Here is the target, a bacterial dienelactone hydrolase domain-containing protein: MTSGCIQFSGEGDTRMAVVGYCFGGLCALDLARAAPPNLKAAVSFHGGLTAPERSNRPQITAKILLLHGWEDPIVPPAEVLAITKELTVAGADWQLHAYGHARHAFTFESANFPERGIVYDSRADERSWAAMRNHLKATLDQ

And here is the 71-residue minibinder we started from: RRNRFNFNESRAVIEPAPGSGYTVRQVGENTFVLSSDDEEFTVTVRFDGDDFRIESSSPFDPSKALFIFLD

This is the structural model for those sequences.
């Protein structure tokens, strides 16, 4: 799963955190699922949660924060329940924050496509940003 | 938008999301060019006190990127 564009070197003790939005959120979660060395945190804003195939599931060492719009049409409630079970079995330190009424892309100020479920939500944006900030600070010791 | 977060001693790097169709090259301190078949954006990750924000030369879809913080 490790991207050829992201280098995880064993030479330094550089600690890393990854943050992704929408599809990038799923990519950040997938990176955490692969459990590369030096990845300490993964944060996903309104990202997909698709579970990977089960045959190659290392213990997850990154601290995971999933920032989820409860009304996001891309992620049905059954997938939300499934991710909580997956991460628990994987031994991950995980948190899921569900923002009531928020839909997909709730952090994008330009999002205004309500018939597609893609809508900016300023409260969810502010709350999720604060959660992400605190998560990174706690995880990276800064 | 409320940006109270300070990434003391951190750097941010932008990588393309796998399969996104974008490439990324760094062109300056915290400044990256994202390119696809039809478009190109210059994006700067700005640290300003306890602020973190993404600034771009035109509307930018962050779903095509991963933001990596190095400590």
């Amino acid at each position: 799963m490790t991207s050829g564009c992201i280098q995880f070197s064993g030479e330094g003790d550089t600690r890393m955190a990854v943050v992704g939005y929408c599809f990038g959120g799923l990519c950040a979660l997938d990176l955490a699922r692969a459990a590369p060395p030096n990845l300490k945190a993964a944060v996903s804003f309104h990202g997909g949660l698709t579970a990977p195939e089960r045959s190659n599931r290392p213990q997850i060492t990154a601290k995971i924060l999933l920032l989820h719009g409860w009304e996001d049409p891309i992620v049905p409630p059954a997938e939300v329940l499934a991710i909580t079970k997956e991460l628990t079995v994987a031994g991950a330190d995980w948190q899921l924050h569900a923002y009531g009424h928020a839909r997909h892309a709730f952090t994008f100020e330009s999002a205004n496509f309500p018939e597609r479920g893609i809508v900016y939500d300023s409260r969810a944006d502010e709350r999720s940003w604060a959660a992400m900030r605190n998560h990174l600070k706690a995880t990276l010791d800064q | 938008r409320r940006n109270r977060f300070n990434f003391n001693e951190s750097r941010a790097v932008i990588e393309p999301a796998p399969g996104s169709g974008y490439t990324v090259r760094q062109v300056g301190e915290n400044t990256f060019v994202l390119s696809s078949d039809d478009e190109e954006f210059t994006v700067t990750v700005r640290f300003d006190g306890d602020d973190f924000r993404i600034e771009s030369s035109s509307p930018f879809d962050p779903s095509k990127a991963l933001f990596i913080f190095l400590d």

The site was built around a target strand running from Arg15 to Tyr21. The binder's last strand lay alongside it, with backbone hydrogen bonds from binder Phe67, Phe69 and Asp71 to target Val19, Ala17 and Arg15, respectively. Target Phe23, Gly24 and Cys27 formed one helical flank, and the helical stretch from Trp129 to Asp141 formed the other.

All the structures and binding effects here were computed, and none has been tested at the bench. Each mutant was built on the best design so far, which I'll call the template, and compared with it.

The first mutant combined N8S, F52R and L70D, and was predicted to be affinity-lowering. It could not be placed reliably on the target. Binder Asn8 had made no consistent contact, but Phe52 had rested against target Trp129, and Leu70 against target Thr14 and Met16. Putting charges into those hydrophobic contacts was plausibly costly, though we can't single out one mutation. The starting design remained the template.

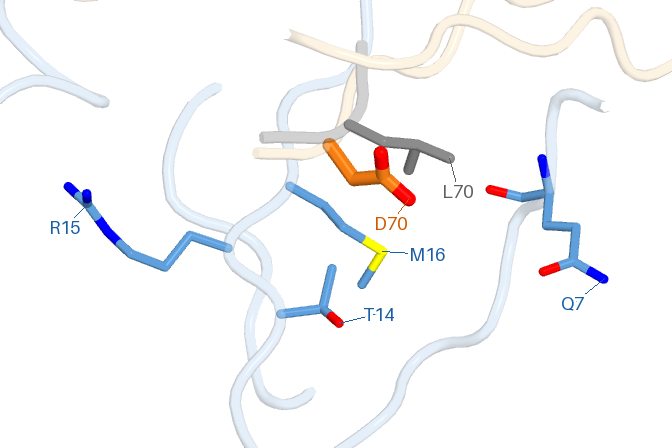
L70D near target Thr14, Arg15 and Met16, with the old side chain in gray, the new one in orange and target residues in blue. Throughout, dashed lines are the polar contacts of just the one model drawn; the description keeps to bonds found in a majority of the models.

With N3R, the predicted affinity went up. Binder Asn3 had touched target Trp129, whereas the arginine lay near target Arg15, a pairing of like charges that hardly explains a gain. But binder Phe5 now met target Asp141, including through a backbone hydrogen bond, and binder Phe7 reached target Lys137. The benefit may have come from this loop settling differently against the helix. N3R was carried forward.

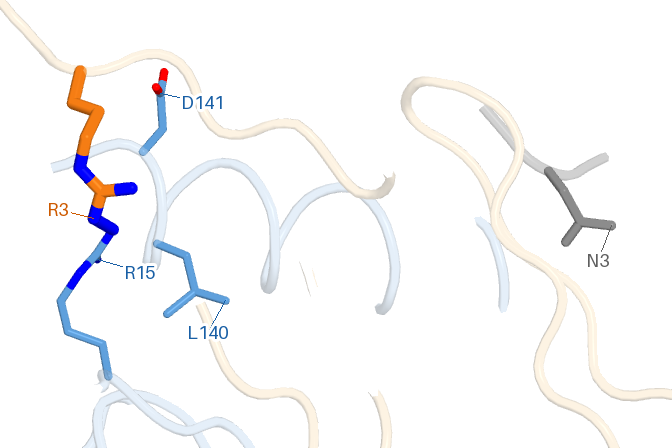
N3R with target Arg15, Leu140 and Asp141, the old binder laid onto the new pose.

The P18R mutant was predicted to bind less strongly than the template. Binder Pro18 had nestled against target Cys5 and Cys27. Arginine stayed with Cys5, adding a backbone hydrogen bond, but left Cys27. Elsewhere, binder Ile68 gained contact with target Val18, while binder Phe7 lost target Lys137. Proline's compact, rigid ring probably suited this spot better, and it stayed.

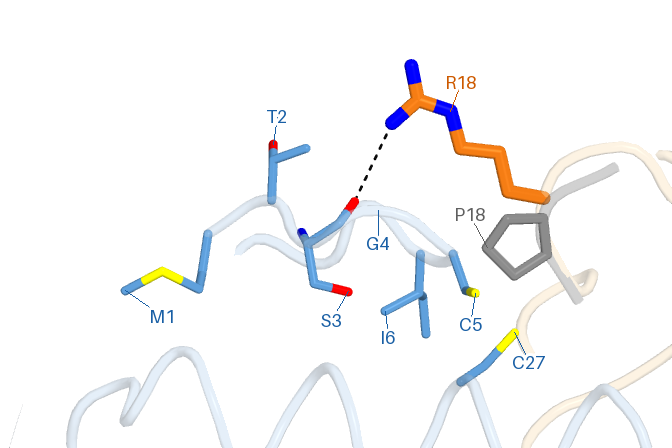
P18R beside target Cys5, Ile6 and Cys27.

Introducing F7W, P62F and D71Q together increased the computed affinity. Binder Trp7 kept the contacts with target Leu136 and Lys137 but not Arg133. Binder Phe62 lay against target Tyr21 and Phe108, as the proline had. Binder Gln71 gave up a salt bridge with target Arg15, held on to the backbone hydrogen bond and reached target Leu140. Extra hydrophobic burial might have outweighed the lost charge pair, but the credit belonged to the set. All three mutations entered the template.

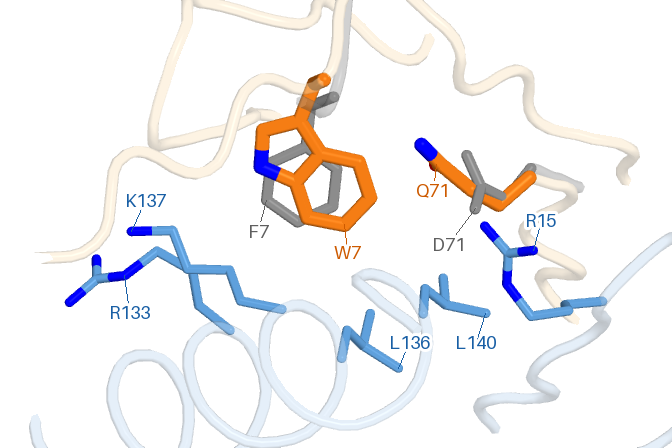
D71Q and F7W with target Arg15, Arg133, Leu136, Lys137 and Leu140.

When D51Y was applied, binding was expected to weaken. Binder Asp51 had both leaned on target Arg133 and formed a salt bridge with it. Tyrosine still touched the arginine, but had no negative charge to offer it, which is the likeliest reason for the loss. We kept the aspartate.

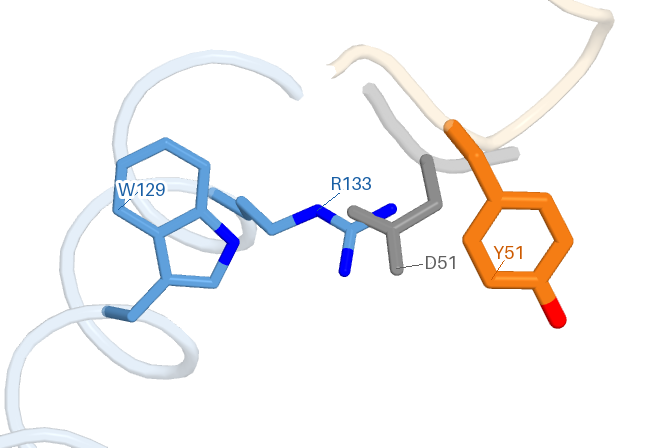
D51Y beside target Trp129 and Arg133.

I68Q came out as strongly affinity-lowering in the prediction. Binder Ile68 had only grazed target Ala17 and Val18, and glutamine grazed those along with Gln7 and Met16. Yet binder Leu66 lost target Gly24, binder Gln71 lost target Leu140, and binder Arg3 came close to the like charge of target Arg15. Isoleucine is hydrophobic and beta-branched, well suited to a strand, so it may have been steadying the whole pairing. The template stood.

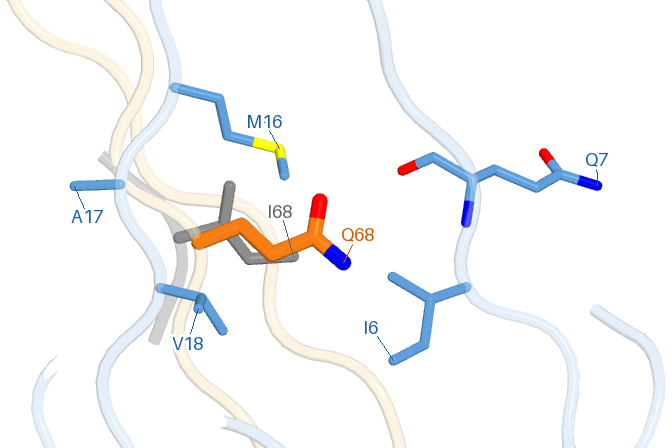
I68Q near target Gln7, Met16, Ala17 and Val18.

For F69M, the predicted affinity went down. The backbone hydrogen bond to target Ala17 survived, but methionine did not reproduce the ring's contacts with target Val19 and Leu136, and binder Gln71 slipped off target Leu140. Binder Phe69 seemed to fill the space between the target's strand and helix in a way that a slimmer, flexible chain could not, so it was retained.

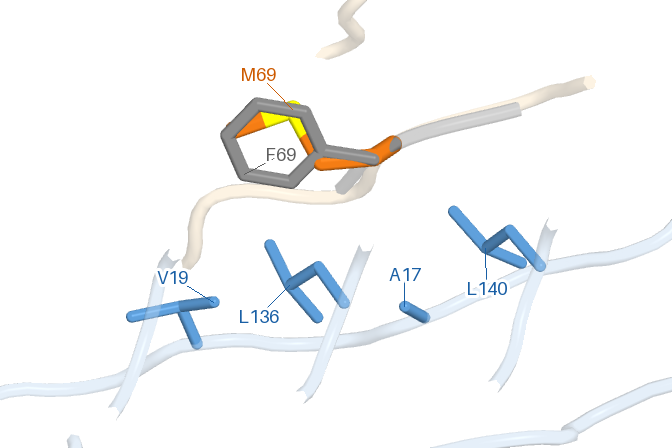
F69M among target Ala17, Val19, Leu136 and Leu140.

The F52L mutant was predicted to bind about as strongly as the template. Binder Phe52 had covered target Trp129, Met132 and Leu136, and leucine still reached Trp129 and Met132. Binder Asp51 also lost its packing against target Arg133. Apparently a smaller hydrophobic side chain was enough here, but with nothing gained, the template was unchanged.

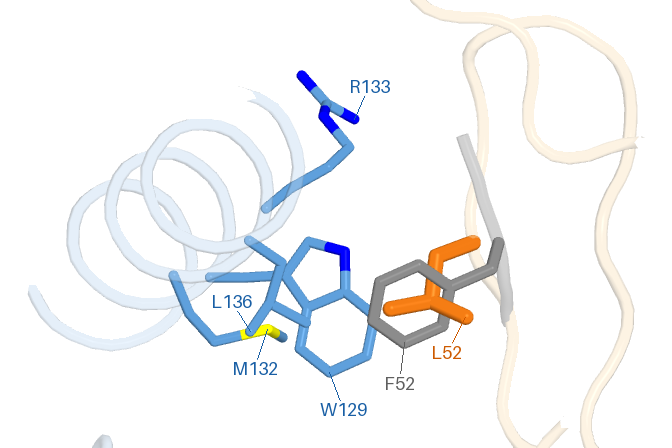
F52L with target Trp129, Met132, Arg133 and Leu136.

Introducing I68M decreased the modeled affinity. Methionine made firmer contact than binder Ile68 had, settling against target Phe8 and Val18, so the contacts don't explain the drop. Taken with the larger loss for glutamine, it suggested that hydrophobicity helped here and that isoleucine's branched shape mattered as well. Ile68 stayed.

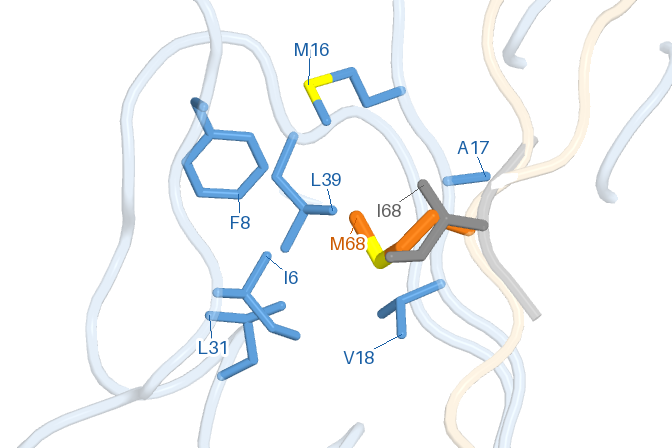
I68M near target Ile6, Phe8, Met16 and Val18.

With F5L, D51Y and R53W applied together, binding was expected to weaken greatly. No dependable complex emerged. In the template, binder Phe5 lay across target Lys137, Leu140 and Asp141, Asp51 paired with target Arg133, and Arg53 just brushed target Trp129. D51Y had been unfavorable alone; shrinking Phe5 or adding the tryptophan may have compounded that, but we can't separate them. None was adopted.

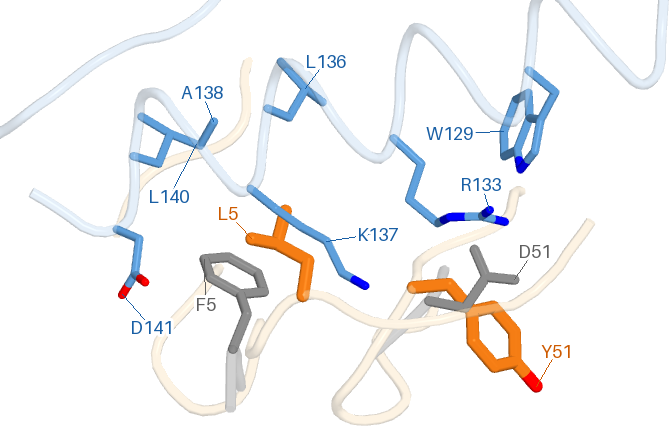
F5L and D51Y laid onto the earlier design's pose, with target Trp129, Arg133, Lys137, Leu140 and Asp141.

E15T was predicted to be affinity-preserving. Binder Glu15 had skimmed target Ile6, and threonine sat more snugly against it, as its methyl group might lead you to expect. That small contact seemed to count for little, and we stayed with the template.

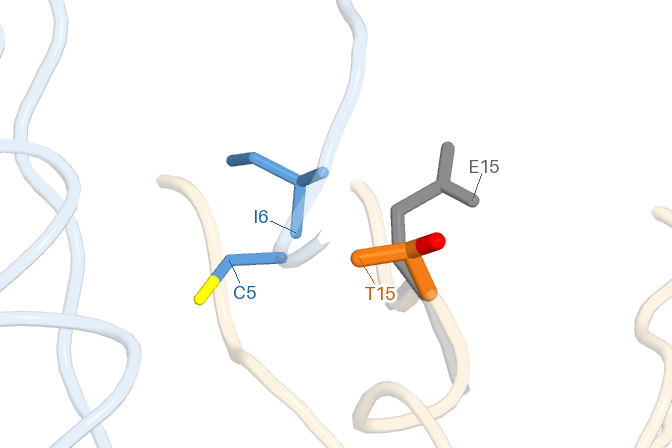
E15T beside target Cys5 and Ile6.

For F62V, the computed affinity was essentially flat. Valine met target Tyr21 and Phe108 just as binder Phe62 had. Meanwhile binder Phe60 gained target Phe108, binder Ala17 gained target Phe23, and binder Arg3 approached target Arg15. The new hydrophobic contacts may have made up for the smaller side chain. The mutation was not taken forward.

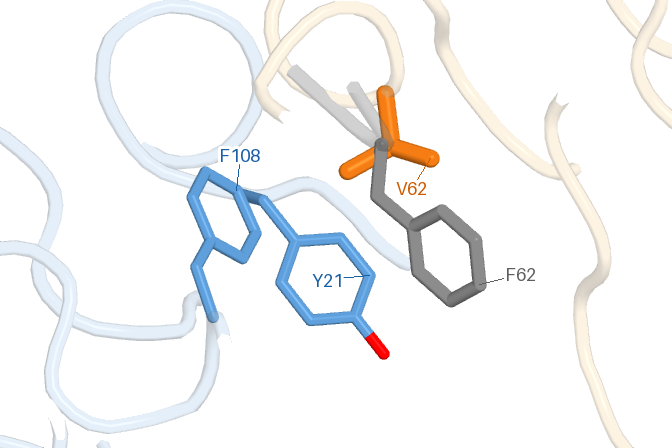
F62V against target Tyr21 and Phe108.

The mutant carrying R3I, F67W and F69E was predicted to bind far less strongly than the template. Its position on the target was left uncertain. Binder Arg3 had lightly touched target Asp141, while Phe67 and Phe69 had anchored the paired strand, their rings against target Tyr21 and against Val19 and Leu136, respectively. Since even methionine fell short at position 69, a charge in that hydrophobic space is a natural suspect, although this mutant didn't isolate it. All three were dropped.

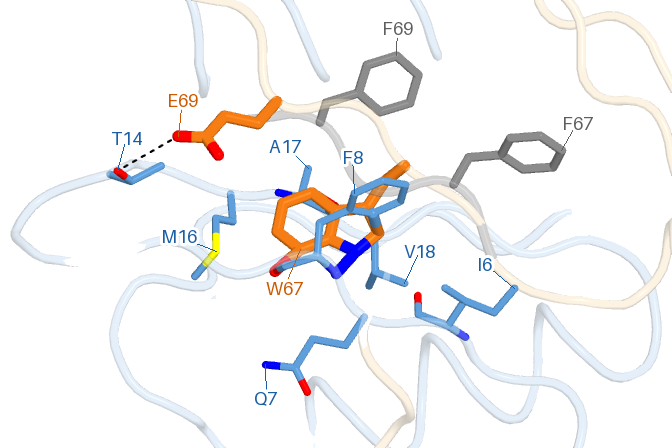
F67W and F69E, shown with target Ile6, Phe8, Met16, Ala17 and Val18.

Introducing D61Y lowered the predicted affinity. Binder Asp61 had made only glancing contact with target Phe108, and tyrosine found no lasting partner at all. So little changed at the interface that the cause is unclear; perhaps the aspartate helped shape its own loop. It remained in place.

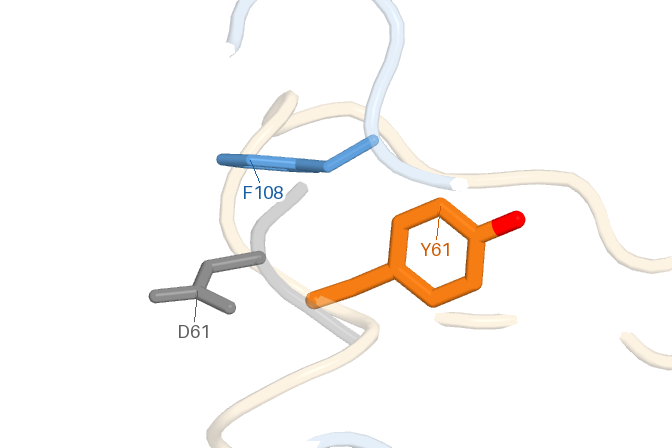
D61Y near target Phe108.

When F62I was applied, binding was expected to stay about the same. Isoleucine kept the contacts with target Tyr21 and Phe108, while binder Phe60 picked up target Phe108 and Ser110, and binder Ala17 touched target Phe23. As with valine, these target aromatics seemed content with a nonaromatic, hydrophobic partner. The template kept Phe62.

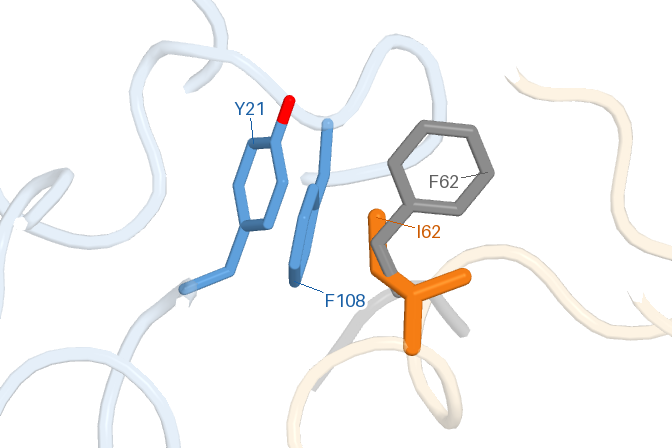
F62I against target Tyr21 and Phe108.

Q71R was classed by the prediction as affinity-enhancing. Like the glutamine, binder Arg71 hydrogen-bonded through its backbone to target Arg15 and lay against target Leu140, but it also formed a salt bridge with target Asp141. That pairing presumably outweighed both the nearby positive charge of Arg15 and the loss of binder Asp51's packing against target Arg133. This mutant became the template.

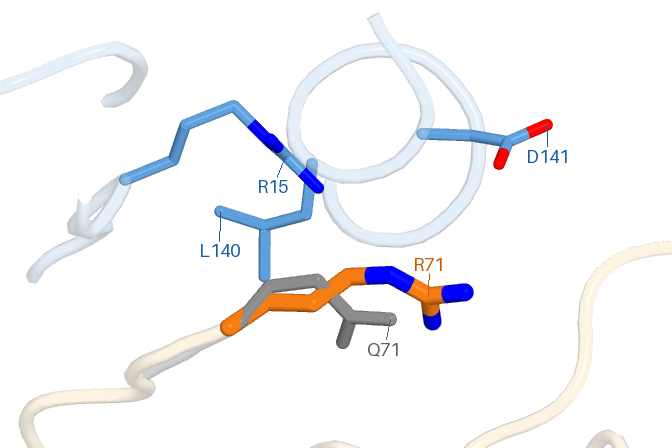
Q71R with target Arg15, Leu140 and Asp141.

With K64F, the predicted affinity fell. Binder Lys64 had no regular partner, whereas phenylalanine met target Phe23. Binder Ala17 also gained target Phe23, binder Phe60 gained target Phe108, and binder Asp50 made a backbone hydrogen bond with target Lys137. These added contacts don't account for the loss, and they remind us that touching more of the target needn't help. The lysine stayed.

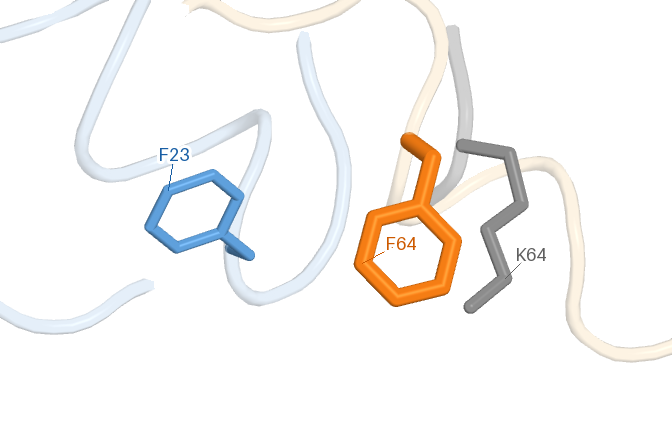
K64F beside target Phe23.

The best design overall was therefore the Q71R mutant, which differed from the start by N3R, F7W, P62F and D71R. It was predicted to bind far better than the starting design, and its interface was modeled with confidence.

Here is its sequence: RRRRFNWNESRAVIEPAPGSGYTVRQVGENTFVLSSDDEEFTVTVRFDGDDFRIESSSPFDFSKALFIFLR

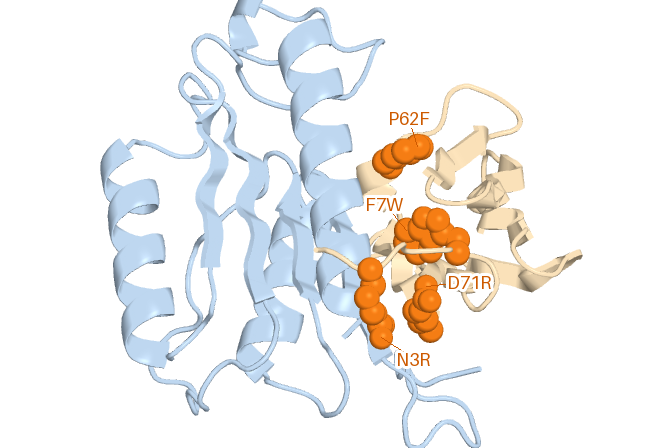
The whole final complex, with the target in pale blue, the binder in pale orange and the side chains that differ from the start as orange spheres.

So what did this target want from a binder? The predictions favored a strand paired with target Arg15, Ala17 and Val19 through the backbones of binder positions 71, 69 and 67, and lined with hydrophobic side chains. Phenylalanine was preferred at 69, between target Val19 and Leu136, and isoleucine at 68. Binder Leu66, Phe67 and Leu70 completed that surface, though none was varied alone.

Along the target helix, the favored design placed binder Phe5 and Trp7 around Leu136, Lys137 and Leu140, with complementary charges nearby: binder Arg3 and Arg71 for target Asp141, binder Asp51 for target Arg133, and binder Asp50 for target Lys137. Binder position 52, facing target Trp129, accepted phenylalanine or leucine, and position 62, facing target Tyr21, accepted phenylalanine, valine or isoleucine.

The predictions argued against glutamine or methionine at binder position 68, giving up the ring at 69 or the charge at 51, replacing Pro18 with arginine, and adding aromatics at 61 or 64. They also cautioned against charges at the hydrophobic positions 52, 69 and 70, although that evidence came only from combined mutations.